# Varying an antibody Fv against a Variovorax DUF3297 protein

An exposed proline, flanked by an aspartate and an arginine, marks the site on this target, a DUF3297 family protein from unclassified Variovorax. All structures and binding outcomes described here are computed predictions, not measurements.

Target sequence: MNDSTTRPDLPDHLSIDPRSAHHVAAVFEHDIGIRFNGKDRADVEEYCVSEGWIKVPAGKTLDRKGKPLMLKLKGKVEAFYR

Starting Fv: VH: QVQLQESGPGLVKPSETLSLTCTVSGGSFSSRHIYYGWIRQPPGKGLEWIGSIDSEGKTFYNPSLKSRVTISVDTSKNQFSLKMNSMTAADTAVYYCARAWGYISSGEDLEIHFWFDYWGQGTLVTVSS VL: QSALTQPPSVSGAPGQRVAISCTGSSANVGDLGDSHWYQQLPRTAPKLLIYGENVRLSGVPDRFSGSQSGTSASLVITGLQPEDEADYFCQSVDDTDLYVVFGTGTKVTVL

Here is the predicted structure of the unmutated complex.
């Protein structure tokens, strides 16, 4: 029996990107919430609590290659299970 | 855990409209990367994607079905729905609702990651007079 | 393209290795989308096994593995068990409009 039967602690650094070294499959099996500077955010693609940042898309704007424009926002990050 | 449940009639007459609802429980709509989809499977055959809807209500449809399909969402009820017009015997299938994650890579190469992590149990829809 | 090509069936004795290929009719699998794999036991809904080419869901045994190269993806089952007898489907997308394509399906038989 492995740790798949318990809800793992949310990592300090997490990415939604399956190819990222910071992608942790087990946590995405649960409903994750992110607060940034005290406000709930629905658009976070990557966070780091200890370094105090989130990565979010800049609206619906795409660059010349069809990729989302991304912002790295510095501030207080709280990650939690809902 | 996120759970999805299809509901609707199991029998539809030829030429009539199929109407199905999927109720989502145990989760939230807290991420813009969450999508909801409808997939069907004729008895003994493979899976056919019908369409999907994103958290903002934008729809994506299988081009071969687009002319007769409408997907909608009611976030206040945690439900999304499928309407499919002009049903024929060829539309007899098990209909699944499913939740998906969608992510477009922000790196140098364009990559699209889209996978269905939770499925309903399915509901058989038979088209017969 | 309308579907990803898979062999209709593969078989193996318990403990053996089977591999299931999943091939696009264009370059879409390797260029634009990644591959995902679902197991469907008889009379049940599909269940996600592997996503993002090679990421296993919690509870999926490590004898299941995925890989992707060029326009093809592969699901490998080592140490084949009787409970692995099921249908397996690959899945990807083929453009930025999120047009979802499923593979034709492979029945795994345990001899």
């Amino acid at each position: 029996m492995n740790d798949s039967t318990t809800r793992p602690d949310l990592p300090d650094h997490l990415s939604i990107d399956p190819r990222s070294a910071h992608h942790v499959a087990a946590v995405f099996e649960h409903d994750i919430g992110i607060r940034f500077n005290g406000k709930d955010r629905a658009d976070v693609e990557e966070y780091c609590v200890s370094e105090g940042w989130i990565k979010v898309p800049a609206g619906k704007t795409l660059d010349r290659k069809g990729k989302p424009l991304m912002l790295k926002l510095k501030g207080k990050v709280e990650a939690f299970y809902r | 855990q996120v759970q999805l449940q299809e509901s609707g009639p199991g029998l539809v007459k030829p030429s009539e409209t199929l109407s199905l609802t999927c109720t989502v429980s145990g989760g939230s709509f807290s991420s813009r990367h969450i999508y909801y989809g409808w997939i069907r499977q004729p008895p003994g055959k493979g899976l056919e994607w019908i369409g999907s809807i994103d958290s903002e209500g934008k729809t994506f449809y299988n081009p071969s079905l687009k002319s007769r399909v409408t997907i909608s969402v009611d976030t206040s009820k945690n439900q999304f729905s499928l309407k499919m017009n002009s049903m024929t015997a060829a539309d007899t299938a098990v209909y699944y609702c499913a939740r998906a994650w969608g992510y477009i890579s922000s790196g140098e190469d364009l990559e699209i990651h889209f996978w269905f992590d939770y499925w309903g149990q399915g509901t058989l829809v038979t088209v017969s007079s | 393209q309308s579907a990803l090509t898979q062999p209709p069936s593969v078989s193996g004795a318990p403990g053996q290795r089977v591999a299931i290929s999943c091939t696009g009719s264009s370059a879409n699998v390797g260029d634009l989308g990644d591959s995902h794999w679902y197991q469907q036991l008889p009379r049940t809904a599909p269940k996600l096994l592997i996503y993002g080419e090679n990421v296993r869901l919690s509870g999926v045994p490590d004898r299941f593995s995925g890989s992707q190269s060029g326009t093809s993806a592969s699901l490998v089952i080592t140490g084949l068990q009787p409970e692995d007898e099921a249908d397996y489907f690959c899945q990807s997308v083929d453009d930025t409009d999120l047009y979802v394509v499923f593979g034709t399906g492979t029945k795994v038989t345990v001899l």

Binder residues are labelled HC (heavy chain) or LC (light chain), and unlabelled residues are the target's. Numbering runs sequentially along each chain, without an antibody scheme. Initially, HC His113, HC Trp115 and LC Tyr51 surround Pro18, while HC Trp101 covers Ile16 and Phe28.

## Variant 1

HC p.Glu56Gln neutralizes a salt-bridge partner of Lys60. LC p.Tyr51Phe alters a tyrosine that lies against Pro18, His23 and Ala25 and hydrogen-bonds to His23.

The predicted effect on binding is negative, and no reliable pose emerges. Losing either polar interaction could be responsible.

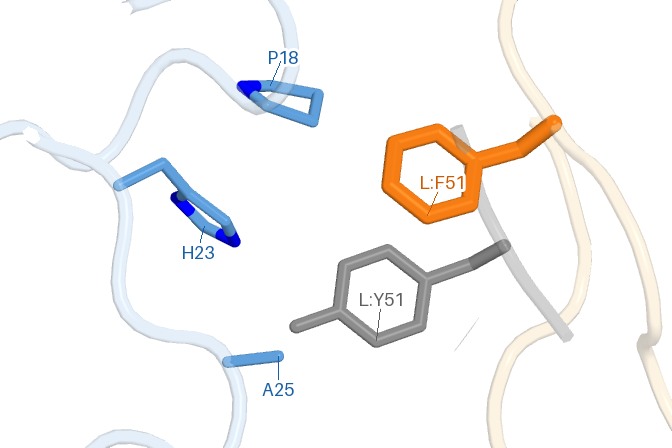
LC p.Tyr51Phe beside Pro18, His23 and Ala25, with the old side chain gray, the new one orange and target residues blue. Throughout, dashed lines are the polar contacts of just the one model drawn; the text follows the consensus of the predictions, so the two can differ.

## Variant 2

HC p.Tyr103Asn removes a ring resting on Ile16, Asp17 and Glu45, while LC p.Gly52Arg enlarges a residue that grazes Pro18.

Modelled affinity trails that of the running best, and the placement is uncertain. Asparagine may be too polar for Ile16, or arginine too bulky beside Pro18.

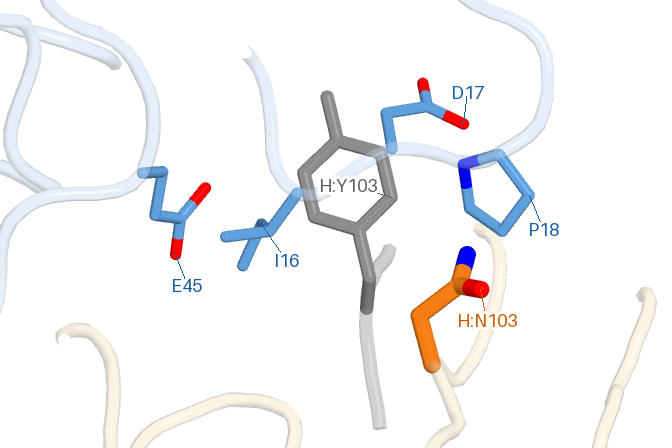
HC p.Tyr103Asn with Ile16, Asp17, Pro18 and Glu45.

## Variant 3

HC p.Leu110Ile reshapes a side chain touching Lys67, and LC p.Gly52Glu replaces the glycine near Pro18.

With these changes, binding would probably be compromised. There is no dependable pose to interpret, though both charged replacements of LC Gly52 accompany losses, hinting at limited room.

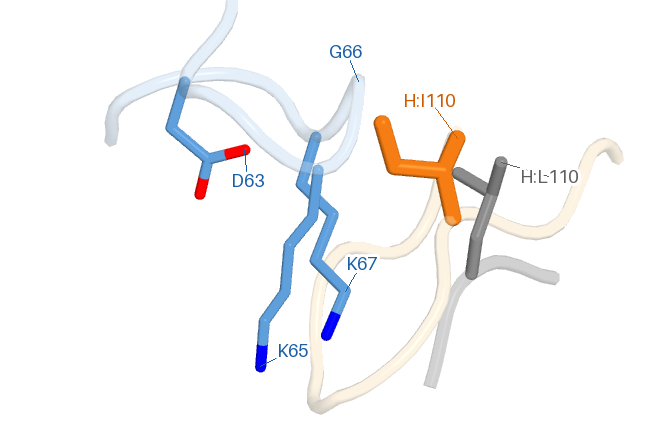
HC p.Leu110Ile, overlaid on the earlier pose, with Asp63, Lys65, Gly66 and Lys67.

## Variant 4

HC p.Ser106Glu lengthens a residue lying on Met70. HC p.Asp109Pro replaces one that only brushes Lys67.

The computed effect on binding is positive, making this the running best. HC Glu106 stays on Met70, and HC Pro109 has no lasting contact. HC Tyr35 and HC Ile104 now reach Leu62, although two backbone hydrogen bonds to Lys67 disappear. Proline may stiffen the loop in a shape that favors this hydrophobic packing, but its contribution is not isolated.

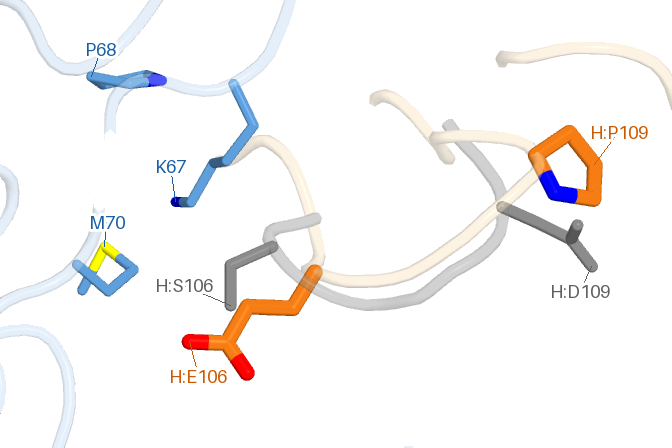
HC p.Ser106Glu and HC p.Asp109Pro with Lys67, Pro68 and Met70.

## Variant 5

HC p.Ser31Ile changes a marginal neighbor of Ala42. LC p.Ser58Asp replaces a serine that hydrogen-bonds to Glu29 through both backbone and side chain.

Predicted affinity falls far below that of the running best, with no trustworthy pose. Repulsion between the new aspartate and Glu29 is a plausible cause.

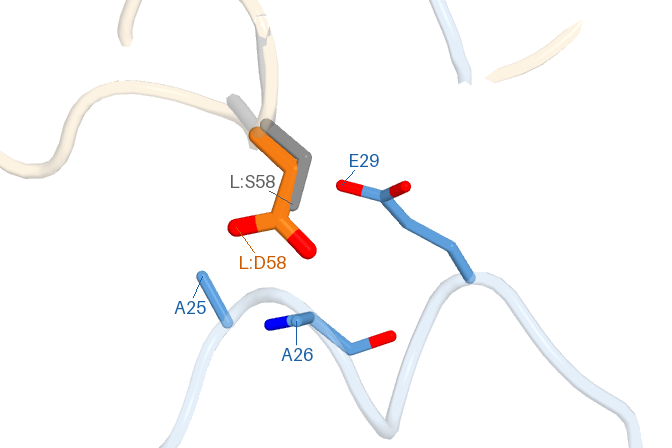
LC p.Ser58Asp, overlaid on the earlier pose, with Ala25, Ala26 and Glu29.

## Variant 6

HC p.Arg32Tyr replaces a residue that contacts Ala42 and Asp43 and pairs backbones with Ala42. LC p.Glu53Pro removes a salt-bridge partner of Arg19.

Making both changes is expected to weaken binding. HC Tyr32 keeps the backbone bond and touches Asp43, Pro57 and Lys60, while LC Pro53 scarcely reaches Arg19. The pose shifts and packing around Leu62 thins, which probably compounds the lost charge pair.

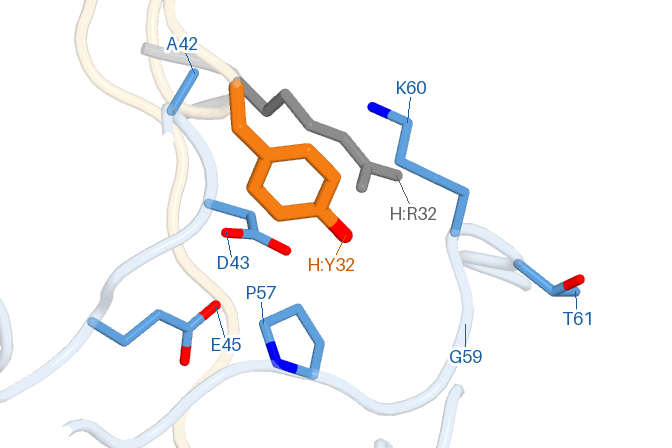
HC p.Arg32Tyr with Ala42, Asp43, Pro57 and Lys60.

## Variant 7

HC p.Glu108Asp shortens a residue with no stable contact, and HC p.His113Phe exchanges a ring lying on Pro18.

The modelled effect on binding is positive, and both changes are kept. HC Phe113 covers Pro18 and Arg19, HC Asp108 remains unengaged, and HC Tyr103 gains a hydrogen bond to Asp17. A less polar aromatic face plausibly suits the proline ring, though neither change is tested alone.

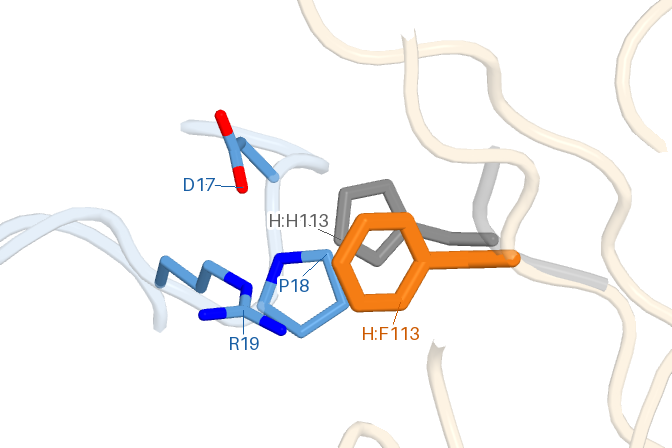
HC p.His113Phe with Asp17, Pro18 and Arg19.

## Variant 8

HC p.Ser30Lys replaces a serine that hydrogen-bonds to Asp31 and touches Arg82. HC p.Trp101Phe shrinks the ring over Ile16 and Phe28.

Computed affinity trails that of the running best. HC Phe101 retains both partners, but HC Lys30 loses the hydrogen bond and merely skims Arg41, Ala42 and Arg82. The bridge from LC Glu53 to Arg19 also breaks. Lysine may sit poorly near those arginines, and the smaller ring may bury less surface.

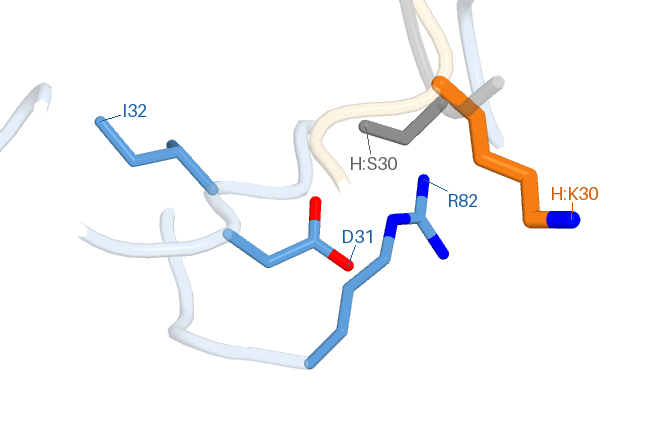
HC p.Ser30Lys with Asp31, Ile32 and Arg82.

## Variant 9

HC p.Tyr35Trp enlarges a ring touching Leu62. HC p.Tyr103Arg replaces one spanning Ile16, Asp17, Pro18 and Glu45.

Together they would probably compromise binding severely. HC Arg103 bridges to Glu45 and touches Pro68, but the pose moves, HC Trp35 disengages, and HC Ile104 leaves Leu62 and Lys67. New charge pairing apparently cannot repay the lost packing.

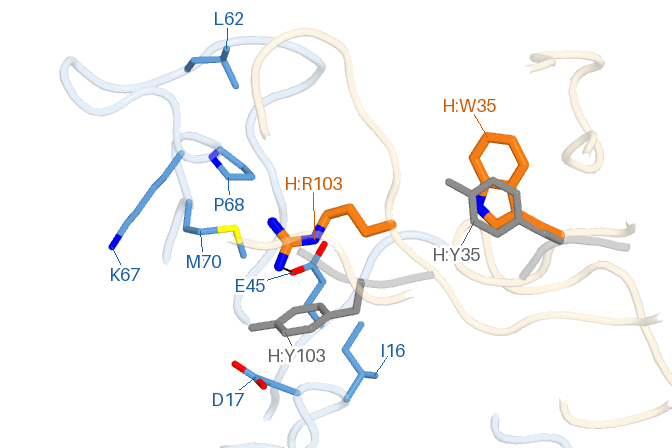
HC p.Tyr103Arg and HC p.Tyr35Trp with Ile16, Asp17, Glu45, Leu62 and Pro68.

## Variant 10

HC p.Leu110Pro replaces a residue against Gly66 and Lys67. HC p.Asp117Leu replaces an acid just within reach of Phe28.

The predicted effect on binding is positive, giving a new running best. HC Pro110 only grazes Lys65 and Lys67, while HC Leu117 rests on Glu29. HC Arg99 gains a salt bridge to Asp31, and HC Trp101 hydrogen-bonds to the Phe28 backbone. Removing a negative charge near Glu29 may let the surfaces close, and loop stiffening could also contribute.

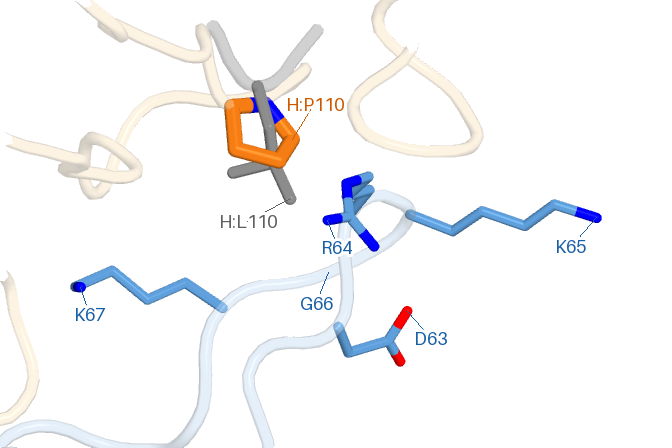
HC p.Leu110Pro with the target segment from Asp63 to Lys67.

## Variant 11

HC p.Lys58Glu reverses the charge of a residue with no persistent contact. HC p.Glu111Gln neutralizes one bridged to Arg19.

Modelled affinity roughly equals that of the running best, so neither change is kept. HC Glu58 pairs with Lys60, while HC Gln111 nearly lets go of Arg19. The gained and lost salt bridges may cancel.

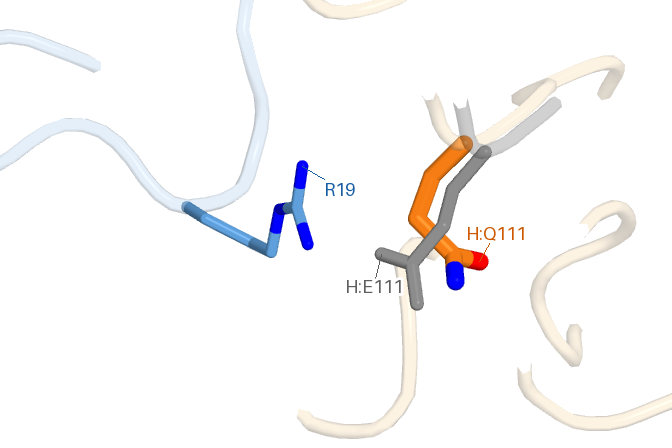
HC p.Glu111Gln with Arg19.

## Variant 12

HC p.Trp101Leu removes the indole on Ile16 and Phe28, and HC p.Trp115Ile removes the one on Pro18.

With both made, binding is expected to suffer greatly. No convincing pose is found. These smaller side chains probably cannot replace the broad aromatic surfaces, and leucine cannot donate the side-chain hydrogen bond to Phe28.

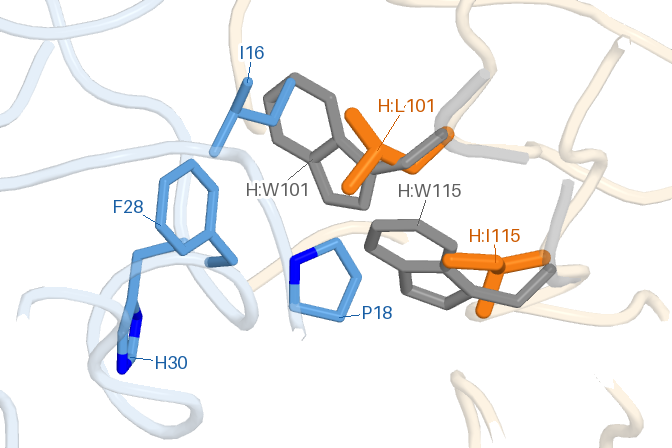
HC p.Trp101Leu and HC p.Trp115Ile, overlaid on the earlier pose, with Ile16, Pro18, Phe28 and His30.

## Variant 13

HC p.Tyr103Leu replaces the ring that spans Ile16 to Pro18, touches Glu45 and hydrogen-bonds to Asp17. LC p.Ser58Phe replaces the serine bonded to Glu29.

The computed effect on binding is strongly negative. HC Leu103 still touches Ile16 and Asp17. LC Phe58 reaches Asn2, Ser4 and Ala26 but keeps only the backbone bond to Glu29, and HC Ile104 loses its backbone bond to Lys67. The missing hydrogen bonds may outweigh the added packing.

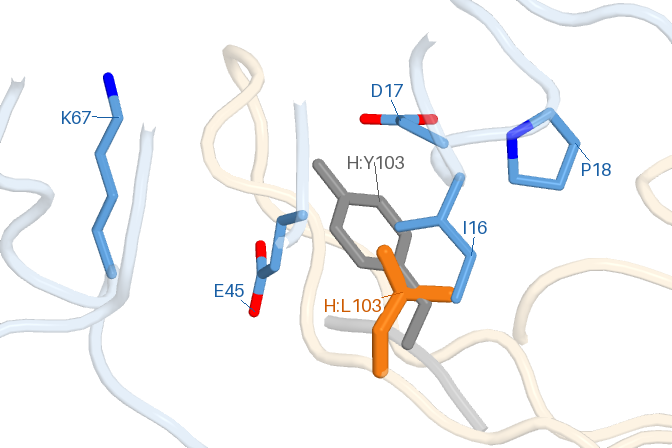
HC p.Tyr103Leu with Ile16, Asp17, Pro18, Glu45 and Lys67.

## Variant 14

HC p.Ile104Val trims a residue lying against Leu62 and Lys67, with a backbone bond to the latter. LC p.Asp97His changes a faint contact with Arg64.

Predicted affinity trails that of the running best. Neither new residue holds a contact, and HC Tyr35 leaves Leu62. The extra carbon of isoleucine may help hold this target loop in place.

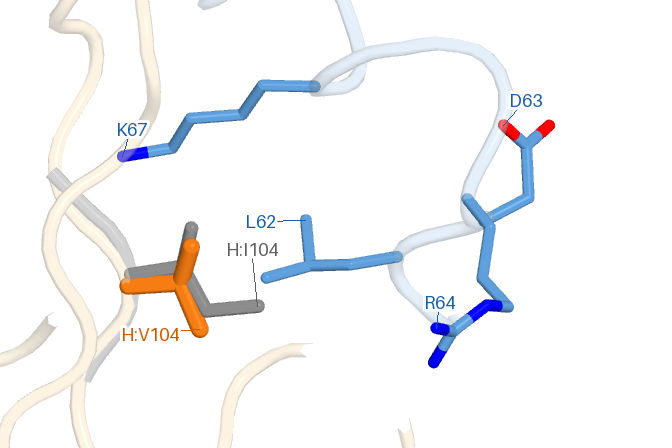
HC p.Ile104Val with Leu62, Asp63, Arg64 and Lys67.

## Variant 15

HC p.Lys58Glu again replaces the unengaged lysine. HC p.Tyr103Val removes the ring contacting Ile16, Asp17, Pro18 and Glu45.

These changes are expected to improve binding, and both are kept. HC Glu58 bridges to Lys60, this time with HC Glu111 intact. HC Val103 touches only Ile16, while HC Ser105 hydrogen-bonds to Asp17, and HC His33 and HC Tyr35 engage Thr61. A compact hydrophobe may let its neighbors approach, though the added salt bridge could also explain the gain.

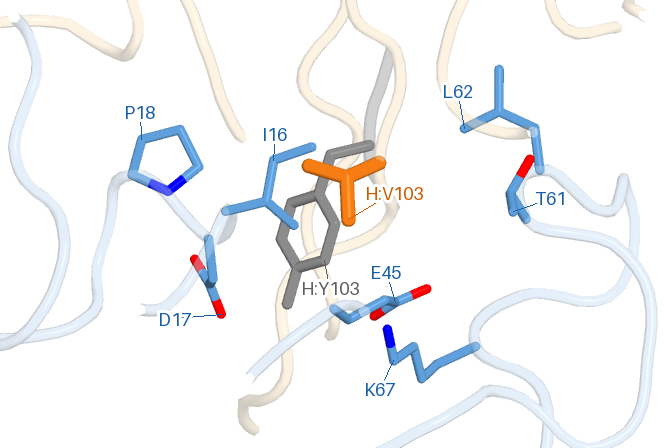
HC p.Tyr103Val with Ile16, Asp17, Glu45 and Thr61.

## The resulting design

Variant 15 is the overall best, with predicted binding far better than at the start. It carries HC p.Lys58Glu, p.Tyr103Val, p.Ser106Glu, p.Glu108Asp, p.Asp109Pro, p.Leu110Pro, p.His113Phe and p.Asp117Leu, with the LC unchanged.

Final Fv: VH: QVQLQESGPGLVKPSETLSLTCTVSGGSFSSRHIYYGWIRQPPGKGLEWIGSIDSEGETFYNPSLKSRVTISVDTSKNQFSLKMNSMTAADTAVYYCARAWGVISEGDPPEIFFWFLYWGQGTLVTVSS VL: QSALTQPPSVSGAPGQRVAISCTGSSANVGDLGDSHWYQQLPRTAPKLLIYGENVRLSGVPDRFSGSQSGTSASLVITGLQPEDEADYFCQSVDDTDLYVVFGTGTKVTVL

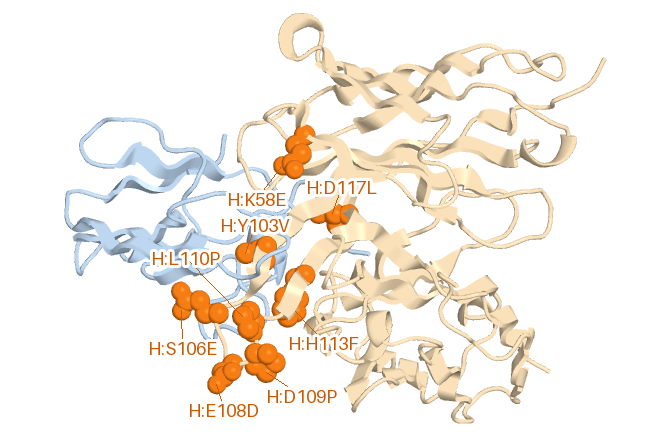
The final complex, with the target pale blue, the binder pale orange and side chains that differ from the start as orange spheres.

## What this target wants

Because changes come in pairs, preferences at single positions are inferences. The predictions favor an aromatic core: HC Trp101 on Ile16 and Phe28, with HC Phe113, HC Trp115 and LC Tyr51 around Pro18. Beside it, they favor compact HC Val103 on Ile16, HC Ile104 and HC Tyr35 on Leu62, and prolines at HC 109 and 110.

At the rim, they favor acids facing basic residues, with HC Glu58 at Lys60 and both HC Glu111 and LC Glu53 at Arg19. Glu29 is best met by uncharged LC Ser58 and HC Leu117.

They argue against shrinking the tryptophans or HC Ile104, putting charged side chains at LC 52, placing like charges near Glu29 or Arg82, and trading the LC Ser58 hydroxyl for bulk.